# Antibody variants against Halanaerobium NADH dehydrogenase subunit E

The target is NADH dehydrogenase subunit E from Halanaerobium: MDEIIICVGSSCHLKGAEKVIEIFKEEKAKNNLDNIKISGSFCQGNCTEGVNIEINGQKIEAVNEENAGKIFKKHLLSDQNE

The starting antibody Fv, with heavy (HC) and light (LC) chains each numbered sequentially: VH: QVQLQESGPGLVKPSETLSLTCTVSGFTSDLDLDHWVRQAPGKGLEWLGVIDVFGRTRYNTPFTSRLTISVDTSKNQFSLKLSSVTAADTAVYYCARETVSGTGHWGQGTLVTVSS VL: EIVLTQSPDFQSVTPKEKVTITCRASQSVDLVLHWYQQKPDQSPKLLIKHASTLLSGIPSRFSGSGSGTDFTLTINSLEAEDAATYYCQQADTLPYTFGQGTKLEIK

Co-folded model of the target and the binder:
């Protein structure tokens, strides 16, 4: 089970968390990745440059609408021939 | 749509543990954050703590030694335990949910009186 | 912790007049400042999120402004049903904090 934890809450909302979530849900559905769980947690204090996330325990900072798709593909897609 | 309801004993003796449960109904999400807030009679609002779907918590500083917030996702419930209560802990206790879109949903509140 | 100071603590106002309530934060909370209305024996009701965004179903006579440390809630053309206690709340930094409240009465 792959897991994405997204910083949520009122501060992260202003930094575009909702848009990042939409992109991750779209990529999950587009690639038929039913084994990916998307969940929220509260801010740990370093959300100045964008949305902070964790993918399978790896912390990734400064996620936004422009880079979310690339980050999803880099960490959750290995080799796609279809 | 989302509804929250507090439940638990309305009277607690000094030095004992105050225990409350919030039941959430309607649409639910693993992206939301759950909070406890209280209000002493005639006083302002005091934030107590937050919990996420994983059971990770953060508590307001005065309560770190006495407060436990927990979640039971299978029942759509989260709970509060406050140990070693005194009369100063008499208050209306509210549960609340903070959504990803920044909206807040509050329960109706329940009065807990700490008295001998 | 971030201290929020509201002004005034209490105000008695004539119907249809404009009311201004201020909230000052001890350090910047960016735009992460919310306004709540609480009527007697009721839970708080969110009016405005993120300084200026009016919630669905809230009358347009309510508005909010500000950023950083200085915030204002405005009620244009006050109505009798607006008699309540108003709280600002910051959600920028844990622990979340509330202002001390402003009680609003109608003459």
């Amino acid at each position: 089970m792959d897991e994405i934890i997204i910083c949520v809450g009122s501060s992260c909302h202003l930094k575009g968390a909702e848009k990042v979530i939409e992109i991750f849900k779209e990529e999950k559905a587009k690639n038929n990745l039913d084994n990916i769980k998307i969940s929220g947690s509260f801010c740990q204090g370093n959300c100045t440059e964008g949305v902070n996330i964790e993918i399978n325990g790896q912390k990734i900072e400064a996620v936004n609408e422009e880079n979310a798709g690339k980050i999803f593909k880099k960490h959750l897609l290995s080799d796609q021939n279809e | 749509q989302v509804q929250l309801q507090e439940s638990g004993p309305g009277l607690v003796k000094p030095s004992e543990t105050l225990s409350l449960t919030c039941t959430v109904s309607g649409f639910t999400s693993d992206l939301d954050l759950d909070h406890w807030v209280r209000q002493a009679p005639g006083k302002g609002l005091e934030w107590l703590g937050v919990i996420d779907v994983f059971g990770r918590t953060r508590y307001n500083t005065p309560f770190t030694s006495r407060l436990t917030i927990s979640v039971d996702t299978s029942k759509n419930q989260f709970s509060l335990k406050l140990s070693s209560v005194t009369a100063a802990d008499t208050a209306v206790y509210y549960c609340a949910r903070e959504t990803v879109s920044g909206t807040g949903h509050w329960g109706q509140g329940t009065l807990v009186t700490v008295s001998s | 912790e971030i201290v929020l100071t509201q002004s005034p603590d209490f105000q008695s106002v004539t119907p249809k007049e404009k009311v201004t309530i201020t909230c000052r934060a001890s350090q910047s909370v960016d735009l992460v400042l919310h306004w709540y209305q609480q009527k007697p024996d009721q839970s708080p009701k969110l009016l405005i999120k993120h300084a200026s965004t009016l919630l669905s179903g809230i009358p347009s006579r309510f508005s909010g402004s500000g950023s950083g440390t200085d915030f204002t809630l405005t009620i244009n053309s006050l109505e009798a049903e607006d008699a309540a206690t108003y709280y600002c709340q910051q959600a920028d930094t844990l622990p979340y904090t509330f202002g001390q409240g402003t009680k609003l009465e109608i003459k």

All structures and outcomes here come from computed predictions, not from measurements.

## HC D52E

HC Asp52 hydrogen-bonds to target Ser41 and rests against Phe42. Does D52E make the antibody stickier?

No, it is predicted to be about equally sticky, so the starting design remains the reference. Glutamate keeps those contacts and bonds to Phe42's backbone, but HC Phe54 loses target Glu3.

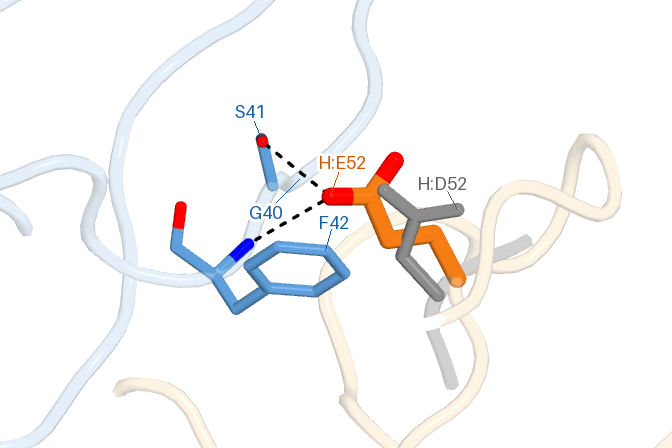
HC D52E, with the old side chain gray, the new one orange, and target Gly40, Ser41 and Phe42 blue. Only one of the repeated predictions is pictured each time, with dashes for its possible hydrogen bonds; only those that persist from model to model count as bonds in the text.

## HC L33G and LC D92I

HC Leu33 sits against target Val8, Ser41 and Phe42, while LC Asp92 grazes target Ser11. Is weaker binding predicted with L33G and D92I?

Yes, much weaker binding is predicted. Gly33 only brushes Phe42, and Ile92 stays marginal. Lost hydrophobic packing is the likelier cause, though neither change is tested alone.

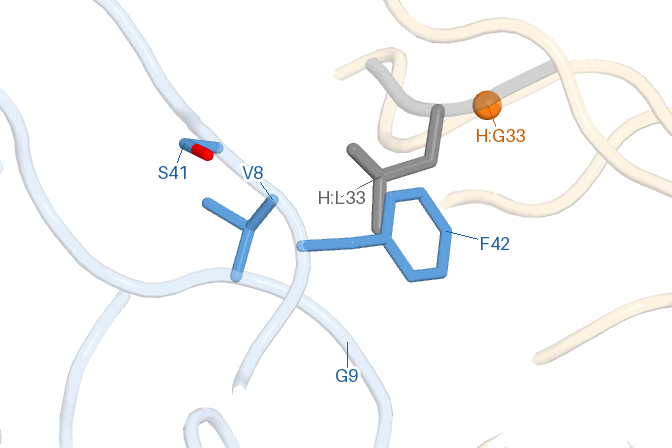
HC L33G beside target Val8, Ser41 and Phe42.

## HC L33W and LC H34Q

HC Leu33 spans target Val8, Ser41 and Phe42, and LC His34 hydrogen-bonds to target Ser10. Do L33W and H34Q strengthen the antibody's hold?

No, predicted binding gets far weaker. Tryptophan adds target Gly9, but Gln34 makes no lasting contact, and several HC neighbors lose packing. Crowding, the missing hydrogen bond or both may be responsible.

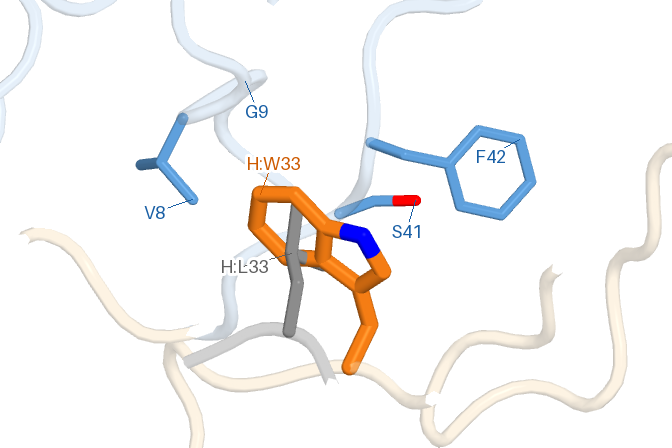
HC L33W beside target Val8, Gly9, Ser41 and Phe42.

## LC A91Y

LC Ala91 lightly touches target Ser10 and Ser11. In the model, does A91Y tighten or loosen the complex?

It loosens the modelled complex. Tyrosine presses against Ser10, where a bulky ring may fit poorly.

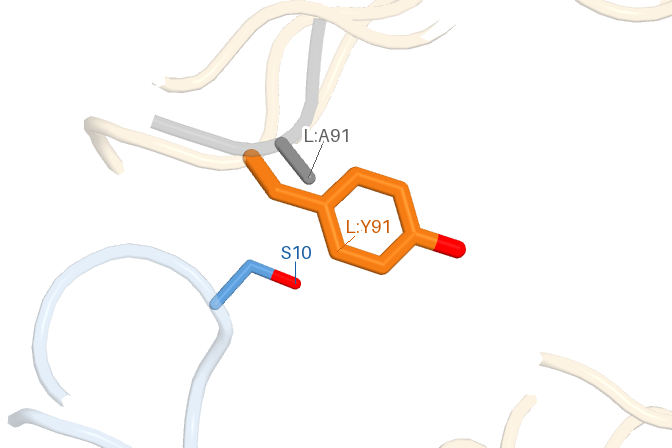
LC A91Y beside target Ser10.

## HC L31F

HC Leu31, in CDR-H1, contacts target Ile21, Ile38 and Ser39. Does L31F make the antibody stickier?

Yes, it is predicted to be stickier, and this variant becomes the reference. Phenylalanine keeps those partners and adds target Val8, Lys25 and Gly40. Its ring probably fills the largely hydrophobic patch between helix and strand more completely.

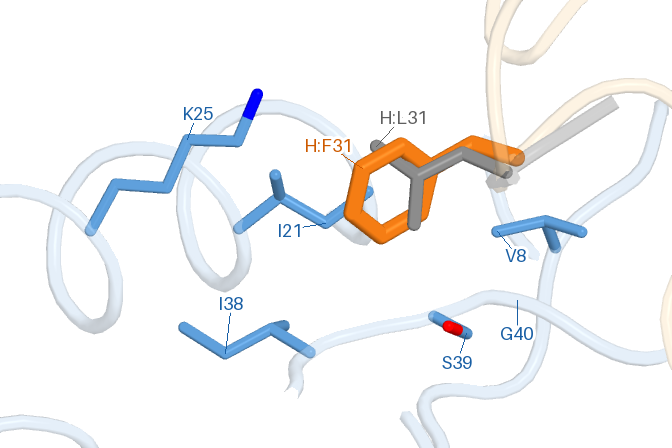
HC L31F among target Val8, Ile21, Lys25 and Ile38.

## HC L33I and HC D52G

HC Leu33 and Asp52 both meet target Ser41 and Phe42, and the leucine also reaches Val8. Is the variant with L33I and D52G expected to bind less well than the reference?

Yes, far weaker binding is expected. Isoleucine retains leucine's partners, but Gly52 drops the Ser41 hydrogen bond and scarcely reaches Phe42, while HC Val100 loses target Val8. Glycine's flexibility or isoleucine's branching could contribute.

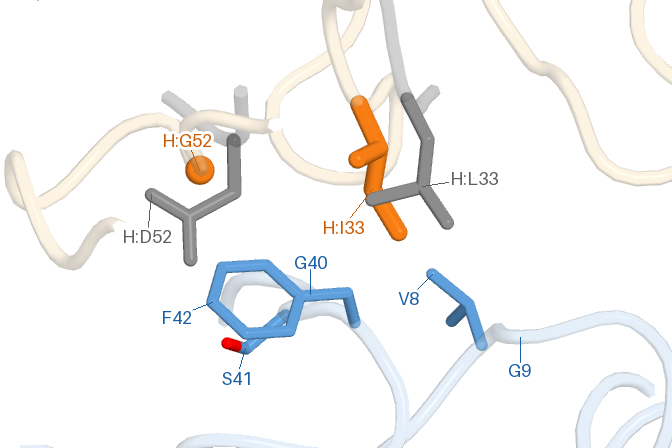
HC L33I and D52G near target Val8, Ser41 and Phe42.

## HC R56G

HC Arg56, in CDR-H2, lies against target Phe42. Does R56G strengthen the antibody's hold?

No, computed binding gets weaker. Glycine hardly reaches Phe42, and HC Leu33 loses target Ser41. Arginine's long side chain probably helps cover the aromatic ring.

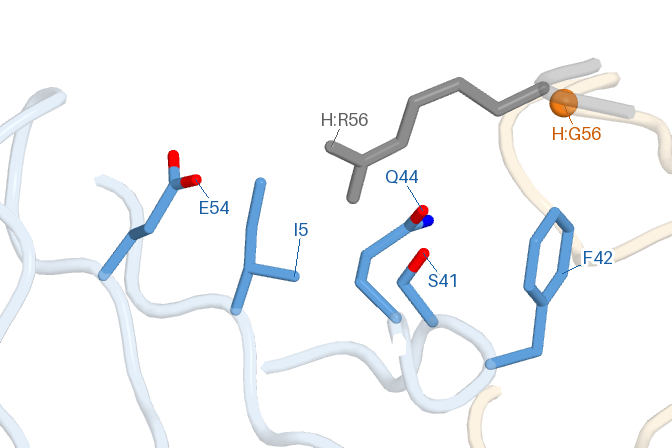
HC R56G near target Ser41, Phe42 and Glu54.

## HC D52A and HC F54L

HC Asp52 hydrogen-bonds to target Ser41 and touches Phe42, while HC Phe54 contacts target Ile5 and Ser39. Do D52A and F54L tighten or loosen the complex?

They tighten the modelled complex greatly, and both enter the reference. Ala52 keeps both partners without the hydrogen bond, and Leu54 meets target Glu3 and Ile5. Leucine may fit the strands better, or alanine may be easier to bury than a charge; the pair shares the credit.

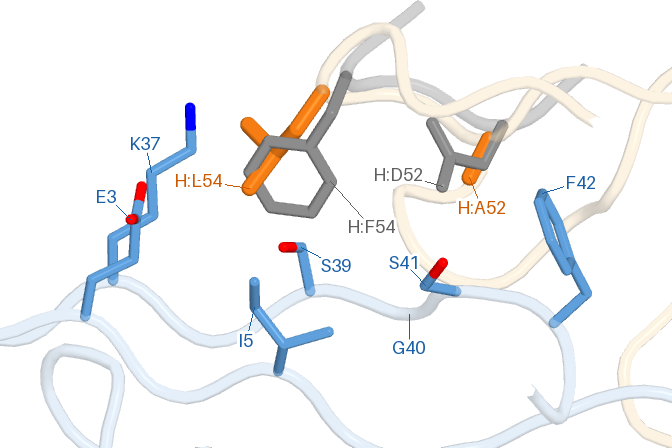
HC D52A and F54L near target Glu3, Ile5, Ser41 and Phe42.

## HC V50Y

HC Val50 nestles against target Phe42. Does V50Y make the antibody stickier?

No, it is predicted to be far less sticky. Tyrosine hydrogen-bonds to target Ser41 and the Phe42 backbone, but HC Ala52, Arg56 and Arg58 all lose their packing against Phe42. The larger side chain apparently disrupts the pocket around that ring.

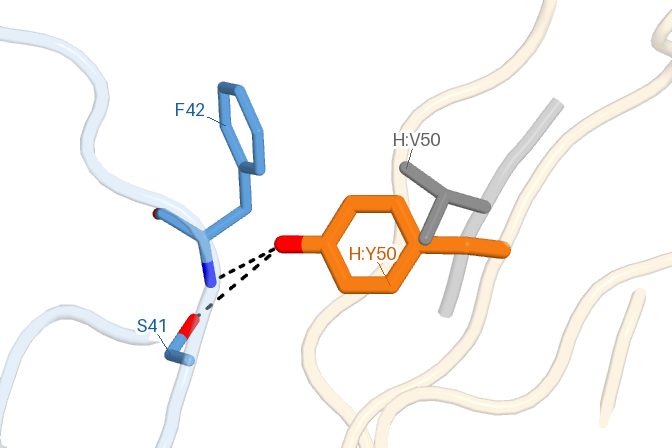
HC V50Y beside target Ser41 and Phe42.

## LC D92H

LC Asp92, in CDR-L3, skims target Ser11. Is weaker binding expected with D92H?

No, comparable binding is expected, and the reference stands. Histidine's contact is equally faint, suggesting that this side chain contributes little.

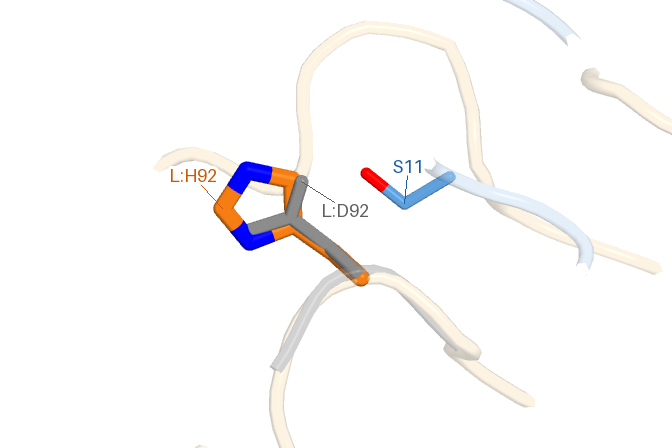
LC D92H beside target Ser11.

## HC A52D and HC G102A

HC Ala52 contacts target Ser41 and Phe42, and HC Gly102 grazes target Ser10. Do A52D and G102A strengthen the antibody's hold?

No, predicted binding stays roughly where it was, and neither is kept. Asp52 restores the Ser41 hydrogen bond, while Ala102 meets target Ser10 and His13. Either both changes matter little or their effects cancel.

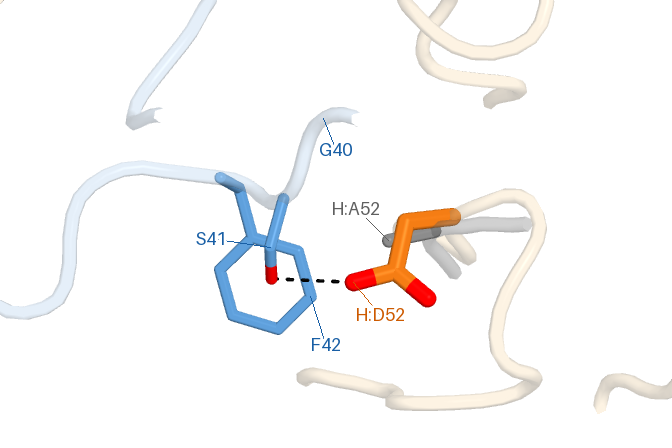
HC A52D beside target Gly40, Ser41 and Phe42.

## HC G104F

HC Gly104, in CDR-H3, has no consistent contact with the target. Does G104F tighten or loosen the complex?

It tightens the modelled complex and joins the reference. Phenylalanine only brushes target Ser10, so the contacts do not explain the gain.

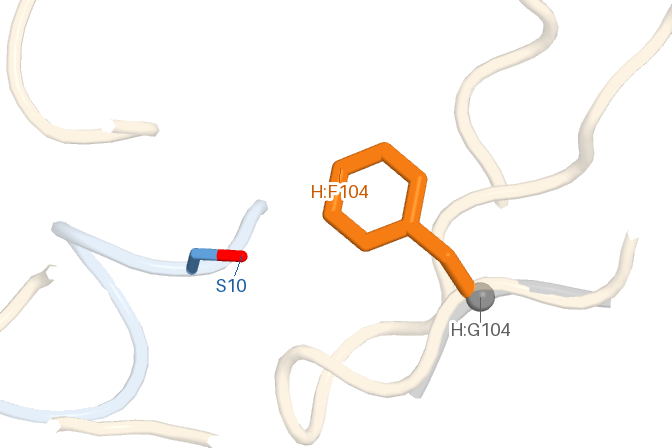
HC G104F near target Ser10.

## HC F31T

HC Phe31 covers target Val8, Ile21, Lys25 and Ile38 through Gly40. Does F31T make the antibody stickier?

No, it is predicted to be less sticky. Threonine retains only Ile21 and Gly40, supporting the idea that this patch prefers a large hydrophobic side chain.

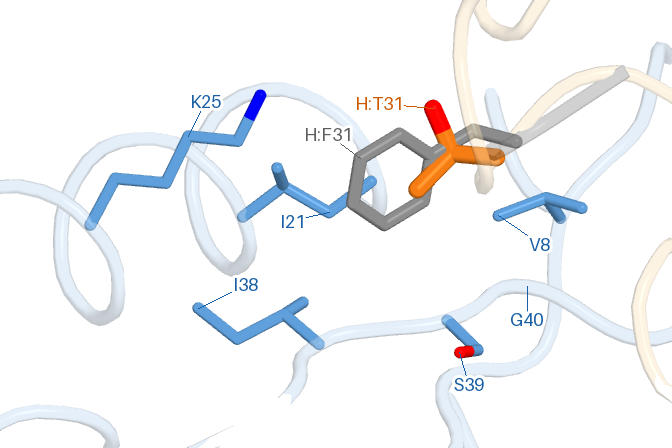
HC F31T among target Val8, Ile21, Lys25 and Gly40.

## HC A52S and LC T93I

HC Ala52 rests on target Ser41 and Phe42, whereas LC Thr93 has no regular target partner. Is weaker binding predicted with A52S and T93I?

No, comparable binding is predicted, leaving the reference unchanged. Ser52 keeps only Ser41, Ile93 remains unengaged, and LC Asp92 gains a hydrogen bond to target Ser11. Serine seems similar enough to alanine to be tolerated.

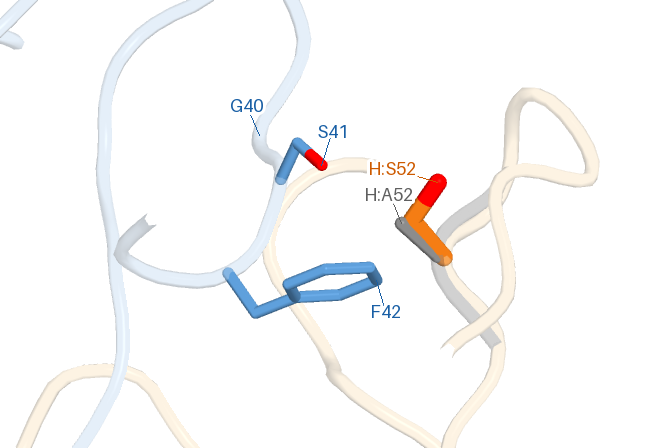
HC A52S beside target Gly40, Ser41 and Phe42.

## LC H50R

LC His50 lies against target Ser10, His13 and Leu14 and hydrogen-bonds to Ser10's backbone. Does H50R strengthen the antibody's hold?

No, predicted binding weakens. Arginine bonds to His13 and keeps Leu14 but leaves Ser10, and HC Glu98 loses target Gly9. The compact histidine probably suits this helix better.

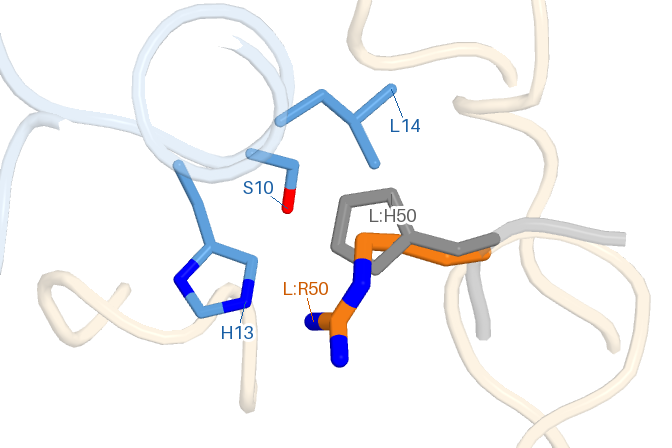
LC H50R beside target Ser10, His13 and Leu14.

## HC D30T and LC A91H

HC Asp30 touches target Ser39 and bonds backbone to backbone with Gly40, while LC Ala91 skims target Ser10 and Ser11. Do D30T and A91H tighten or loosen the complex?

They loosen the modelled complex. Thr30 preserves those contacts and adds a hydrogen bond to target Ile38's backbone, while His91 presses on Ser10. The resemblance to A91Y points to bulk at LC position 91, though D30T may also contribute.

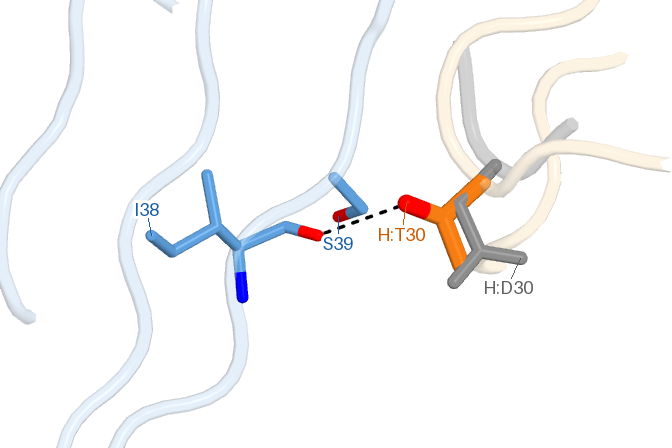
HC D30T beside target Ile38 and Ser39.

## HC V100S

HC Val100 contacts target Val8 and Glu18. Does V100S make the antibody stickier?

No, it is predicted to be about equally sticky and is not kept. Serine retains Val8 and hydrogen-bonds to Glu18, as does the HC Ser101 backbone, but LC His50 loses packing against target Ser10. Gains and losses may balance.

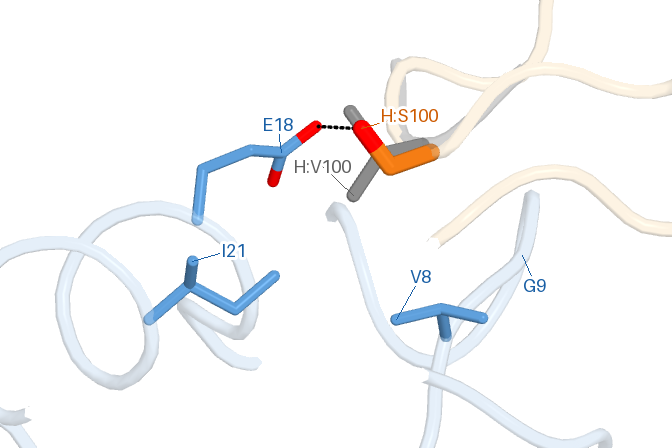
HC V100S near target Val8, Glu18 and Ile21.

## What the target wants from a binder

The best design, predicted to bind far better than the start, carries HC L31F, D52A, F54L and G104F: VH: QVQLQESGPGLVKPSETLSLTCTVSGFTSDFDLDHWVRQAPGKGLEWLGVIAVLGRTRYNTPFTSRLTISVDTSKNQFSLKLSSVTAADTAVYYCARETVSGTFHWGQGTLVTVSS VL: EIVLTQSPDFQSVTPKEKVTITCRASQSVDLVLHWYQQKPDQSPKLLIKHASTLLSGIPSRFSGSGSGTDFTLTINSLEAEDAATYYCQQADTLPYTFGQGTKLEIK

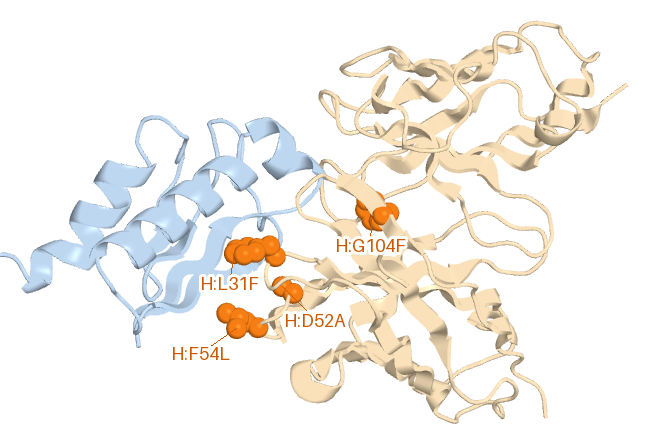
The final complex, with the target pale blue, the antibody pale orange and the changed side chains as orange spheres.

The predictions favor a large hydrophobic ring at HC position 31, facing target Val8, Ile21 and Ile38. They also favor enclosing target Phe42 with HC Leu33, Val50, Ala52, Arg56 and Arg58 and LC Leu94; in the final model, Arg56 also forms a salt bridge with target Glu54. HC Leu54 is favored together with Ala52, although position 52 appears to tolerate serine and acidic residues too.

Around target Ser10, the preferred design keeps hydrogen bonds from HC Glu98 and LC His34 and His50, with a small residue at LC position 91. Phenylalanine is favored at HC position 104 despite little direct contact.

The predictions argue against bulk at HC position 50 or LC position 91, arginine at LC position 50, and variants placing glycine around target Phe42. Extra hydrogen bonds do not appear to make up for disrupted packing.